Mutations in an antibody Fv against a Coprococcus DUF551 domain-containing protein

The starting design is an antibody Fv with these heavy and light chains: VH: EVQLVESGAEVKKPGSSVKVSCKASGYDFISDNMHWVRQAPGQGLEWMGGIMPLLGAAYYAQKFQGRVTITADESTSTAYMELSSLRSEDTAVYYCARGEYNTPGHLSVWGQGTTVTVSS VL: QSALTQPASVSGSLGQSVTISCTGTSSDIRYMFRVSWYQQHPGKAPNLMIYEDKRPSGVSNRFSGSKSGNTASLTISGLQAEDEADYYCSSSDADPGVVFGGGTKLTVL

Its target is a DUF551 domain-containing protein from Coprococcus, or one domain of it: MSNGWIPTTERLPDQREFIESYVQSAYAAEFLVTIEGADKATTLYYSQTGVWFDEQREPYKVVAWMPLPERYKG

Computed backbone of the complex, before any changes:
């Protein structure tokens, strides 16, 4: 879970993962991602129509994803 | 087997409201979107809005913003569309349709349609 | 959101092939222009025939979908009388909204 990158070629977020990561203002889930060709991991939205996109609504090719960790509580 | 069964036909006066129901069975109602699409006599299909029931967040076409309210009742697996301030131009068949998760907006299963007639 | 343009009508003879086009604007290309096709017989609800280039279970392989740039095409081969209907394309982007074309009446001669 906390260490597990999931390649998009293996699977995409399922309905439960989408709902658990949902951001109401974006009408989409939010995940940690590795964008194809990028040096650093980042976050993107994932739509219920299967599109990875940023706050400017530009689409991206994502090669791996994972759930965001919970916020620091300590 | 997925089925969507809508409420019966309605005859309404201008200025009133109509609330159409859509009862779903055969799939996980709370996880998929339910969309509403209408069709005036002799006209094409017009998307009105939708909802993902678990999230409770409805979304609307700009044309209908402020006049349409879409809700869902998880306990009965039923979606509702309410259109207010009716006018003669709202005479149409109103369809509910299932939008499957992670698909490009395709509407895989449709209700039988509810005819709403607005006349004075 | 962008309008989708379809011809108002097309016709074809029994046993032949017909193609119905659906053209989006340049903004639809930005949104990846993913198209679905619906068949509607008079008095009936629409029925999903094609989503992108795929057929739902139970749809005849006489129906196929393709796209090039911002134009999608529905091709119906081996035309049969029951293919006479209205056909709508639709598209979506990252948002949950759906846009429909104006519809095409197919006449089988």

Nothing here is measured in a lab; all structures and outcomes are computed. Antibody residues carry H: or L: and are numbered sequentially along each chain, while target residues have no prefix.

The Fv sits over a short loop, Q48 and T49, that joins two target strands. H:N33 and H:N102 hydrogen-bond to Q48, and L:R34 and L:D93 to T49. On one side, CDR-H2 and H:Y101 cover a largely helical patch of Q15, F18, I19 and Y22. On the other, the light chain rests on V51 and F53, with salt bridges from L:D95 to R57 and L:R30 to E58. Each mutant is compared with its parent, the best design up to that point.

Is H:G105S expected to raise or lower affinity? Neither: predicted binding is about the same, and the parent stays. The CDR-H3 glycine only grazes T49, and serine finds no lasting contact. H:P104 and L:S92 settle against T49, and L:F33 against V51, with no net benefit.

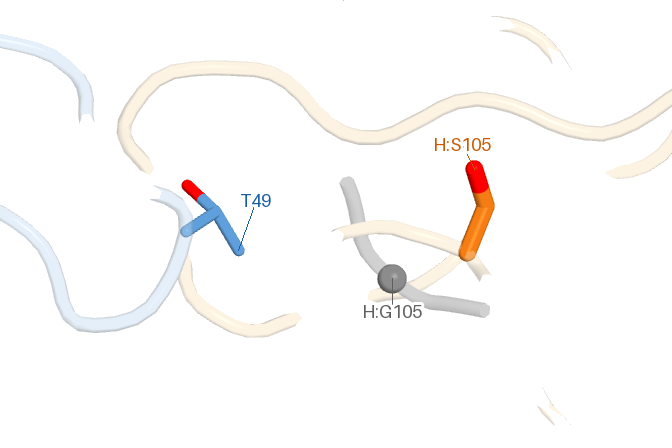
H:G105S near T49, with the old side chain in gray, the new one in orange and target residues in blue. Here and below, any dashes link polar atoms that lie close in one sampled model; only those that persist from model to model count as bonds in the text.

Is binding preserved in the H:D32Y mutant? No, it is predicted to be reduced. The CDR-H1 aspartate lies at the fringe of the interface by Q15. With tyrosine, the Fv cannot be placed reliably, so contacts do not explain the loss.

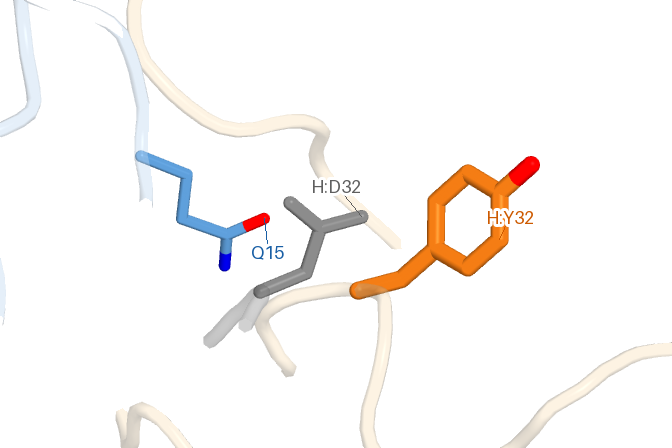
H:D32Y beside the target's Q15.

Should L:P96W go forward into affinity maturation? No; it is predicted to undermine binding. The CDR-L3 proline lies against Y27, whereas the mutant's binding mode is uncertain. Tryptophan may be too bulky here.

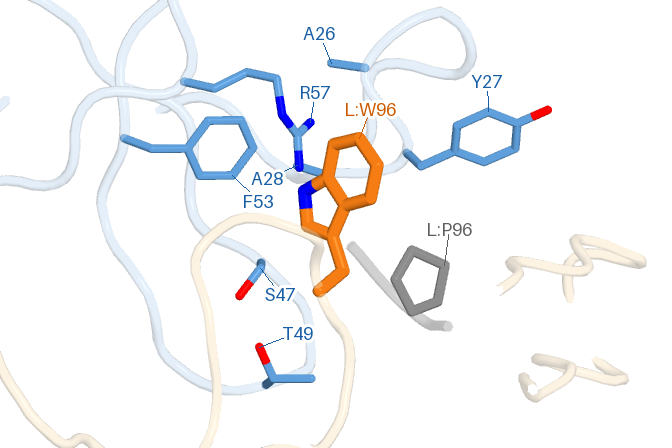
L:P96W among target residues including Y27, S47, T49 and F53.

Is H:N33P + L:S92I expected to enhance or reduce affinity? It is expected to reduce it greatly. In the parent, H:N33 of CDR-H1 hydrogen-bonds to Q48, and L:S92 of CDR-L3 has no regular partner. The mutant yields no trustworthy complex. Proline cannot supply asparagine's side-chain bond, but either mutation could be responsible.

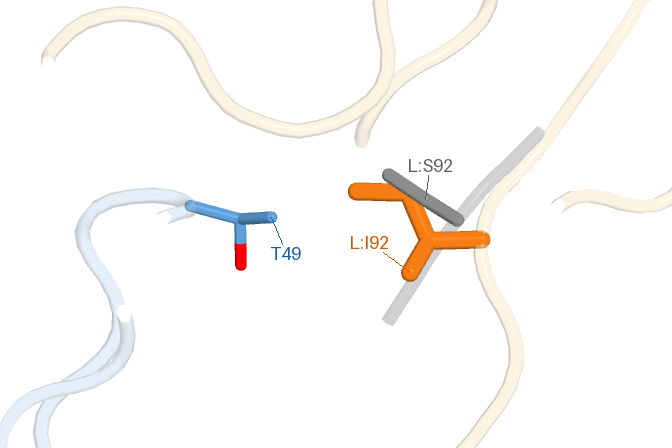
L:S92I near T49, with the mutant laid onto the parent's pose.

Does binding hold up with H:L55M + H:P104L + L:P96Y? No, modelled binding weakens. In the parent, H:L55 covers I19 and Y22, H:P104 skims T49, and L:P96 meets Y27. The new contacts are too uncertain to read. A large ring at L:96 again accompanies a loss, though its share cannot be separated.

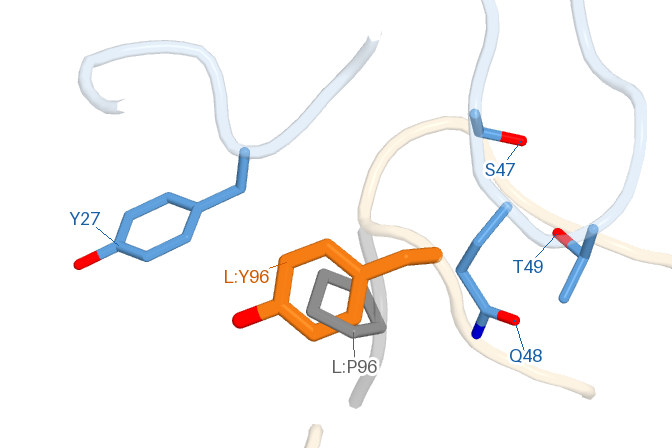
L:P96Y with Y27, S47, Q48 and T49.

Should H:Y101F be carried forward? Yes; it is predicted to boost binding, and this mutant becomes the parent. The CDR-H3 ring still lies against D14, Q15, F18 and Q48. Removing its hydroxyl removes a hydrogen bond to the P13 backbone, which H:N102 now bonds instead. The ring's packing seems to be what this site needs.

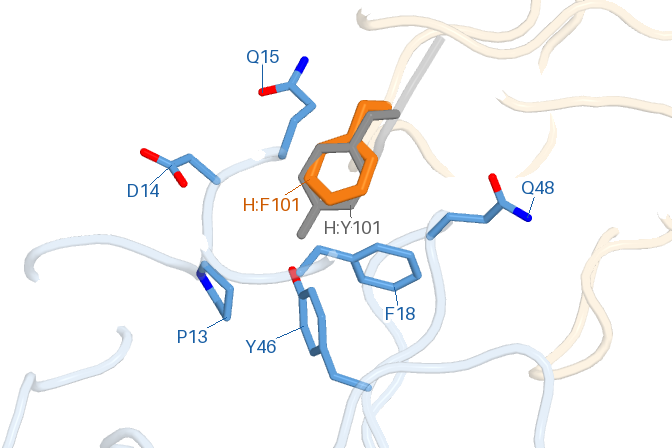
H:Y101F with P13, D14, Q15, F18, Y46 and Q48.

Is L:R34S + L:A94S expected to strengthen or weaken binding? It is expected to weaken it. In CDR-L1, arginine hydrogen-bonds to the backbone and side chain of T49, which the short serine hardly reaches. In CDR-L3, L:S94 keeps F53 and bonds to R57 but leaves V51, as does L:M32. A looser hold on T49 and V51 probably outweighs the new bond.

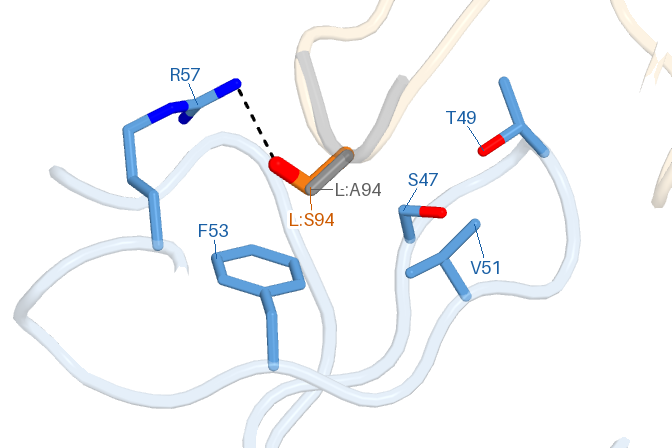
L:A94S with S47, T49, V51, F53 and R57.

Is binding preserved with H:L55F + L:A94V? No, it falls in the prediction. Both side chains reach further: H:F55 adds F18 to I19 and Y22, and L:V94 adds R57 to V51 and F53. However, L:M32 leaves V51 and L:R34 loses a hydrogen bond to T49, suggesting that added bulk can cost contacts elsewhere.

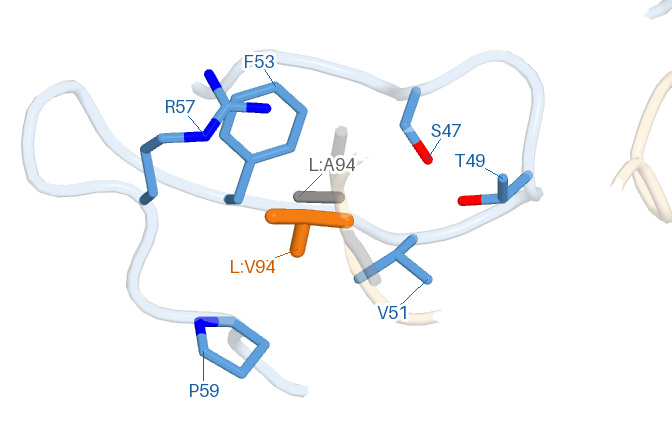
L:A94V with target residues including V51, F53, R57 and P59.

Does H:L55K + H:A57P + H:N102L belong in the design? No; predicted binding drops sharply, and the Fv has no dependable placement. Lysine puts a charge where leucine covers I19 and Y22, and proline replaces an alanine just touching Y22. H:N102L removes an amide that bonds to Y46 and the P13 backbone. Any of these could contribute.

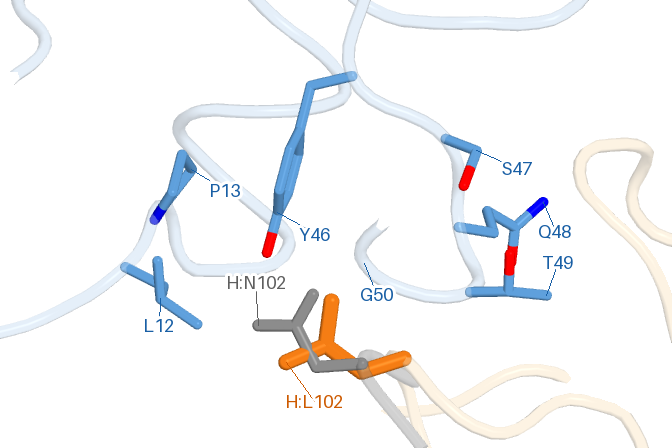
H:N102L with target residues including P13, Y46 and Q48.

Which way is H:N33D expected to move affinity? Downward, by the prediction. Aspartate hydrogen-bonds to Q48 as asparagine does, while H:M52 gains Y22 and the L:R30 salt bridge to E58 re-forms. These contacts do not account for the loss; partly burying a negative charge may be the cost.

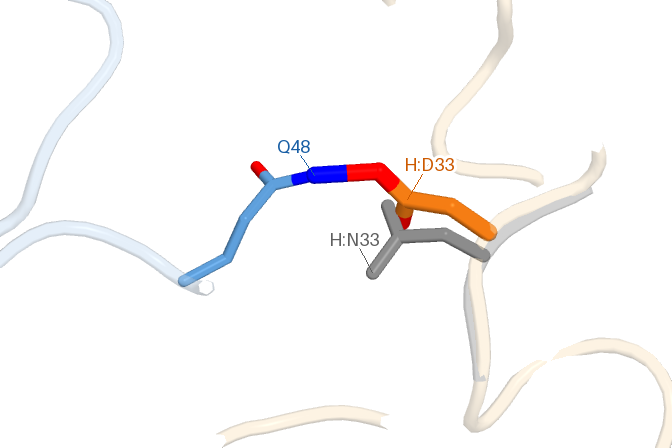
H:N33D beside the target's Q48.

Is binding preserved in the H:G99M + L:A94V mutant? It is predicted to be preserved and improved, making this the new parent. In CDR-H3, methionine reaches T49 where glycine has no stable contact. L:V94 keeps F53 and trades V51 for R57 and P59. Along the helix, H:I30 and H:L54 engage Q15 and H:M52 meets I19, although H:F101 leaves Q48 and H:N102 gives up its bonds to P13 and Y46. Since L:A94V fares worse alongside H:L55F, it is tempting to credit methionine, but neither mutation is tested alone.

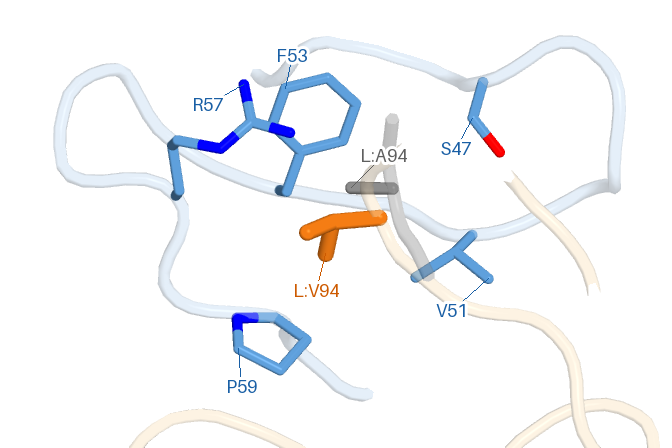
L:A94V with S47, V51, F53, R57 and P59.

Should H:P104Q go into affinity maturation? No; it is predicted to undermine binding severely. In this parent, the CDR-H3 proline nestles against L12, T49 and G50, whereas glutamine only brushes T49. H:N102 regains Y46 and Q48, but H:M52 and H:L54 lose packing on the helix. Proline's compact, rigid ring probably both fits this spot and shapes the loop.

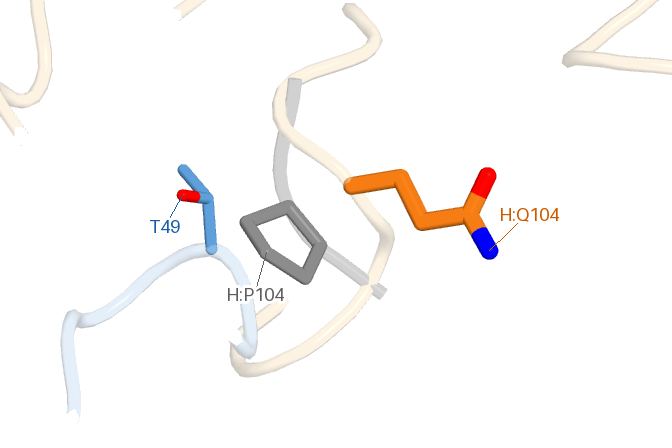
H:P104Q near T49, with the parent laid onto the mutant's pose.

Is L:F33E expected to enhance or reduce affinity? It is expected to reduce it. The CDR-L1 phenylalanine spans V51, P59 and Y60, and glutamate retains only V51. A charged side chain seems a poor substitute for a broad ring on this mostly nonpolar surface.

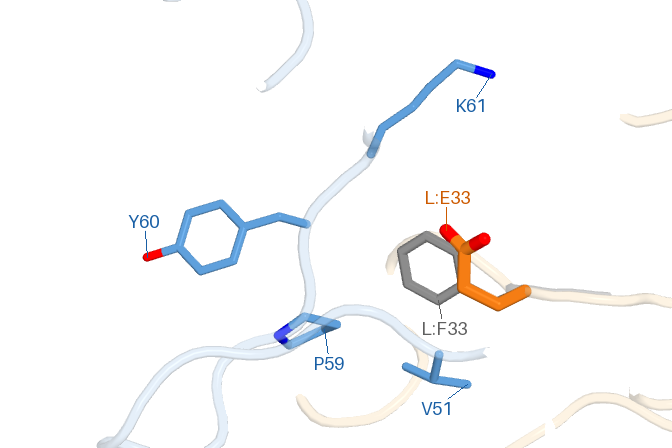
L:F33E with V51, P59, Y60 and K61.

Does binding hold up with H:M52F? Yes, modelled binding improves, and this becomes the parent. Like methionine, the CDR-H2 phenylalanine touches Q15, F18, I19 and Q48. L:R34 gains G50, while H:I30 and H:L54 lose their contacts with Q15. The partners alone do not explain the gain; a rigid ring may fill the space beside F18 more snugly.

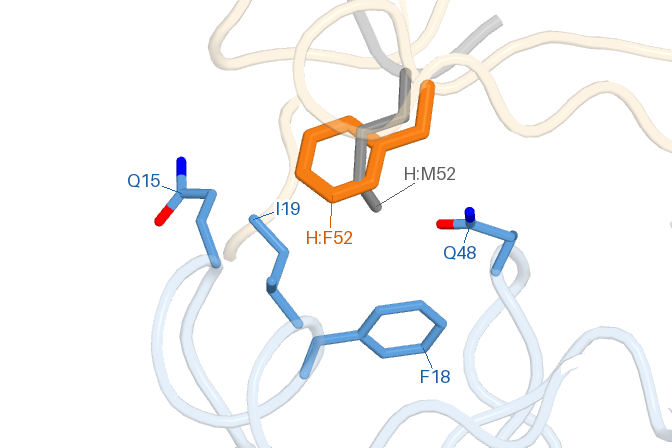
H:M52F with Q15, F18, I19 and Q48.

Should H:M99Y be carried forward? No; predicted binding is far weaker. Tyrosine lies against T49 as methionine does, but H:F52 loses Q15 and I19, and H:Y59 loses Q48. New contacts from H:L54, H:F101 and H:N102 do not compensate. The stiff, wide ring may disturb a fit that flexible methionine allows.

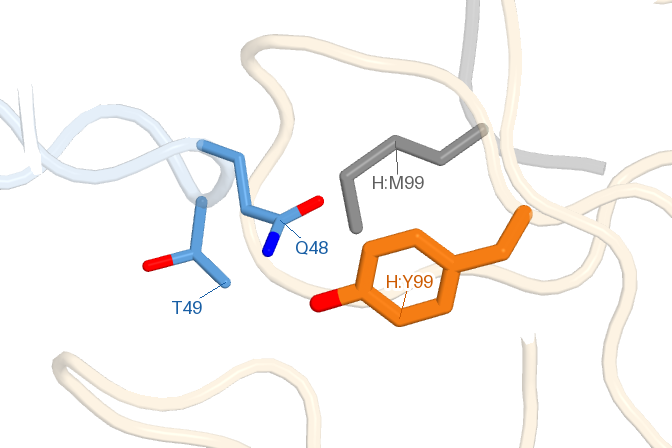
H:M99Y beside Q48 and T49.

Is H:S31L + H:D32G + H:P104N expected to raise or lower affinity? It is expected to lower it greatly. H:L31 keeps the backbone bond to Q15 and adds packing against R16, while H:32 stays marginal. H:N104 loses L12 and G50 and scarcely meets T49. The Fv shifts, with H:F52 exchanging Q15 and I19 for Y22. The resemblance to H:P104Q makes the missing proline the main suspect.

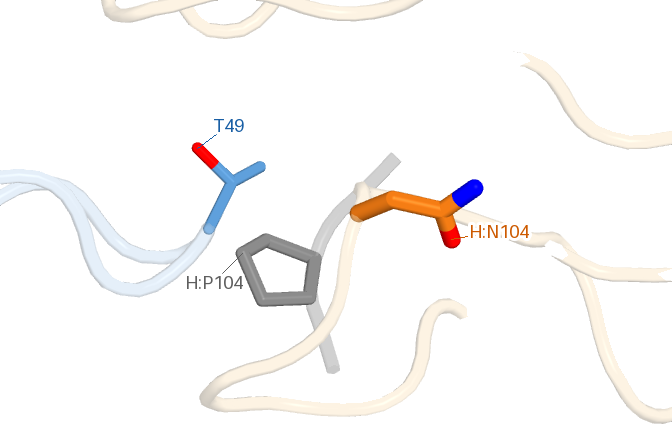
H:P104N near T49, with the parent laid onto the mutant's pose.

Is binding preserved with H:S31R + L:P96S + L:V98L? Yes, it is predicted to improve, and all three mutations are kept. In CDR-H1, arginine retains the backbone bond to Q15 and adds side-chain bonding and packing there, and H:L54 returns to Q15. In CDR-L3, L:P96 has no persistent contact in this parent, whereas serine rests on Q48 and bonds to its backbone. L:L98 sits against T49, which the shorter valine hardly reaches. Each is a plausible contributor, but none is isolated.

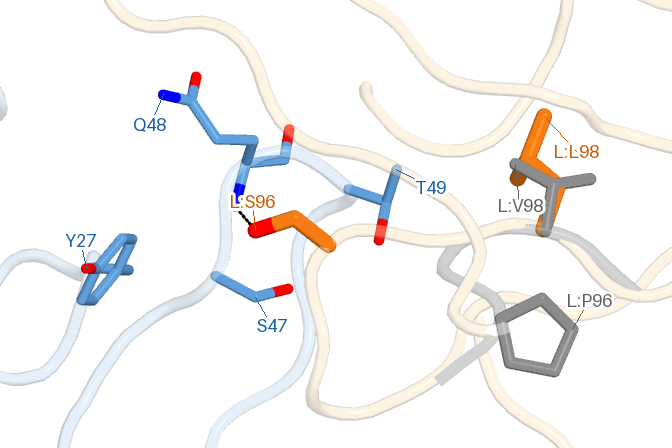
L:P96S + L:V98L with Y27, S47, Q48 and T49, with the parent laid onto the mutant's pose.

Should H:L55E + H:A57N go into the design? No; the pair is predicted to weaken binding. The CDR-H2 leucine covers F18, I19 and Y22, but glutamate keeps only I19, and H:57 remains on the margin of Y22 and Q48. H:F52 also loses F18, and L:S96 lets go of Q48. A charge on this hydrophobic patch is the likelier cause.

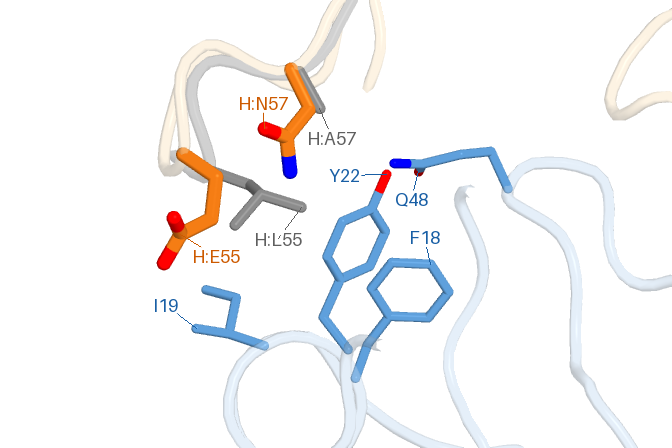
H:L55E + H:A57N with F18, I19, Y22 and Q48.

The best design overall carries H:S31R + H:M52F + H:G99M + H:Y101F + L:A94V + L:P96S + L:V98L. Its interface is modelled with confidence, and its predicted binding is far better than the starting design's.

Its sequence is: VH: EVQLVESGAEVKKPGSSVKVSCKASGYDFIRDNMHWVRQAPGQGLEWMGGIFPLLGAAYYAQKFQGRVTITADESTSTAYMELSSLRSEDTAVYYCARMEFNTPGHLSVWGQGTTVTVSS VL: QSALTQPASVSGSLGQSVTISCTGTSSDIRYMFRVSWYQQHPGKAPNLMIYEDKRPSGVSNRFSGSKSGNTASLTISGLQAEDEADYYCSSSDVDSGLVFGGGTKLTVL

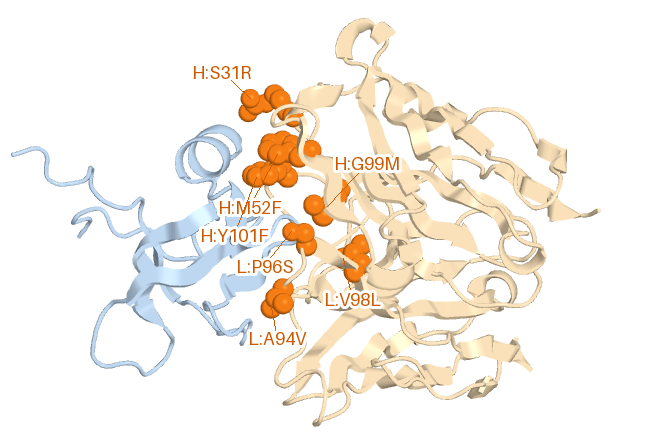
The whole final complex, with the target in pale blue, the Fv in pale orange and side chains that differ from the start as orange spheres.

What does this target want from a binder? The predictions favor a close enclosure of the loop at Q48 and T49. Flexible methionine at H:99, proline at H:104 and leucine at L:98 pack around T49. Neutral asparagine at H:33 and small serine at L:96 hydrogen-bond to Q48, while L:S92 and the CDR-L3 backbone bond to T49, and L:R34 to neighboring G50.

On both flanks, they favor nonpolar cover with polar contacts at the edges. Phenylalanines at H:52 and H:101 and leucines at H:54 and H:55 cover the helix around F18 and I19, with H:R31 bonding to Q15. L:F33 and L:V94 together cover V51, F53 and P59, beside the salt bridges from L:D95 to R57 and L:R30 to E58. Support is firmest at H:33, H:52, H:99, H:101, H:104 and L:33, where single mutations test the preferred residue.

The predictions disfavor acidic side chains at H:33, L:33 and probably H:55, polar amides in place of H:P104, tyrosine at H:32 or H:99, and large rings at L:96. They also suggest judging each mutation across the whole interface, since a side chain can keep its own contacts while others are lost.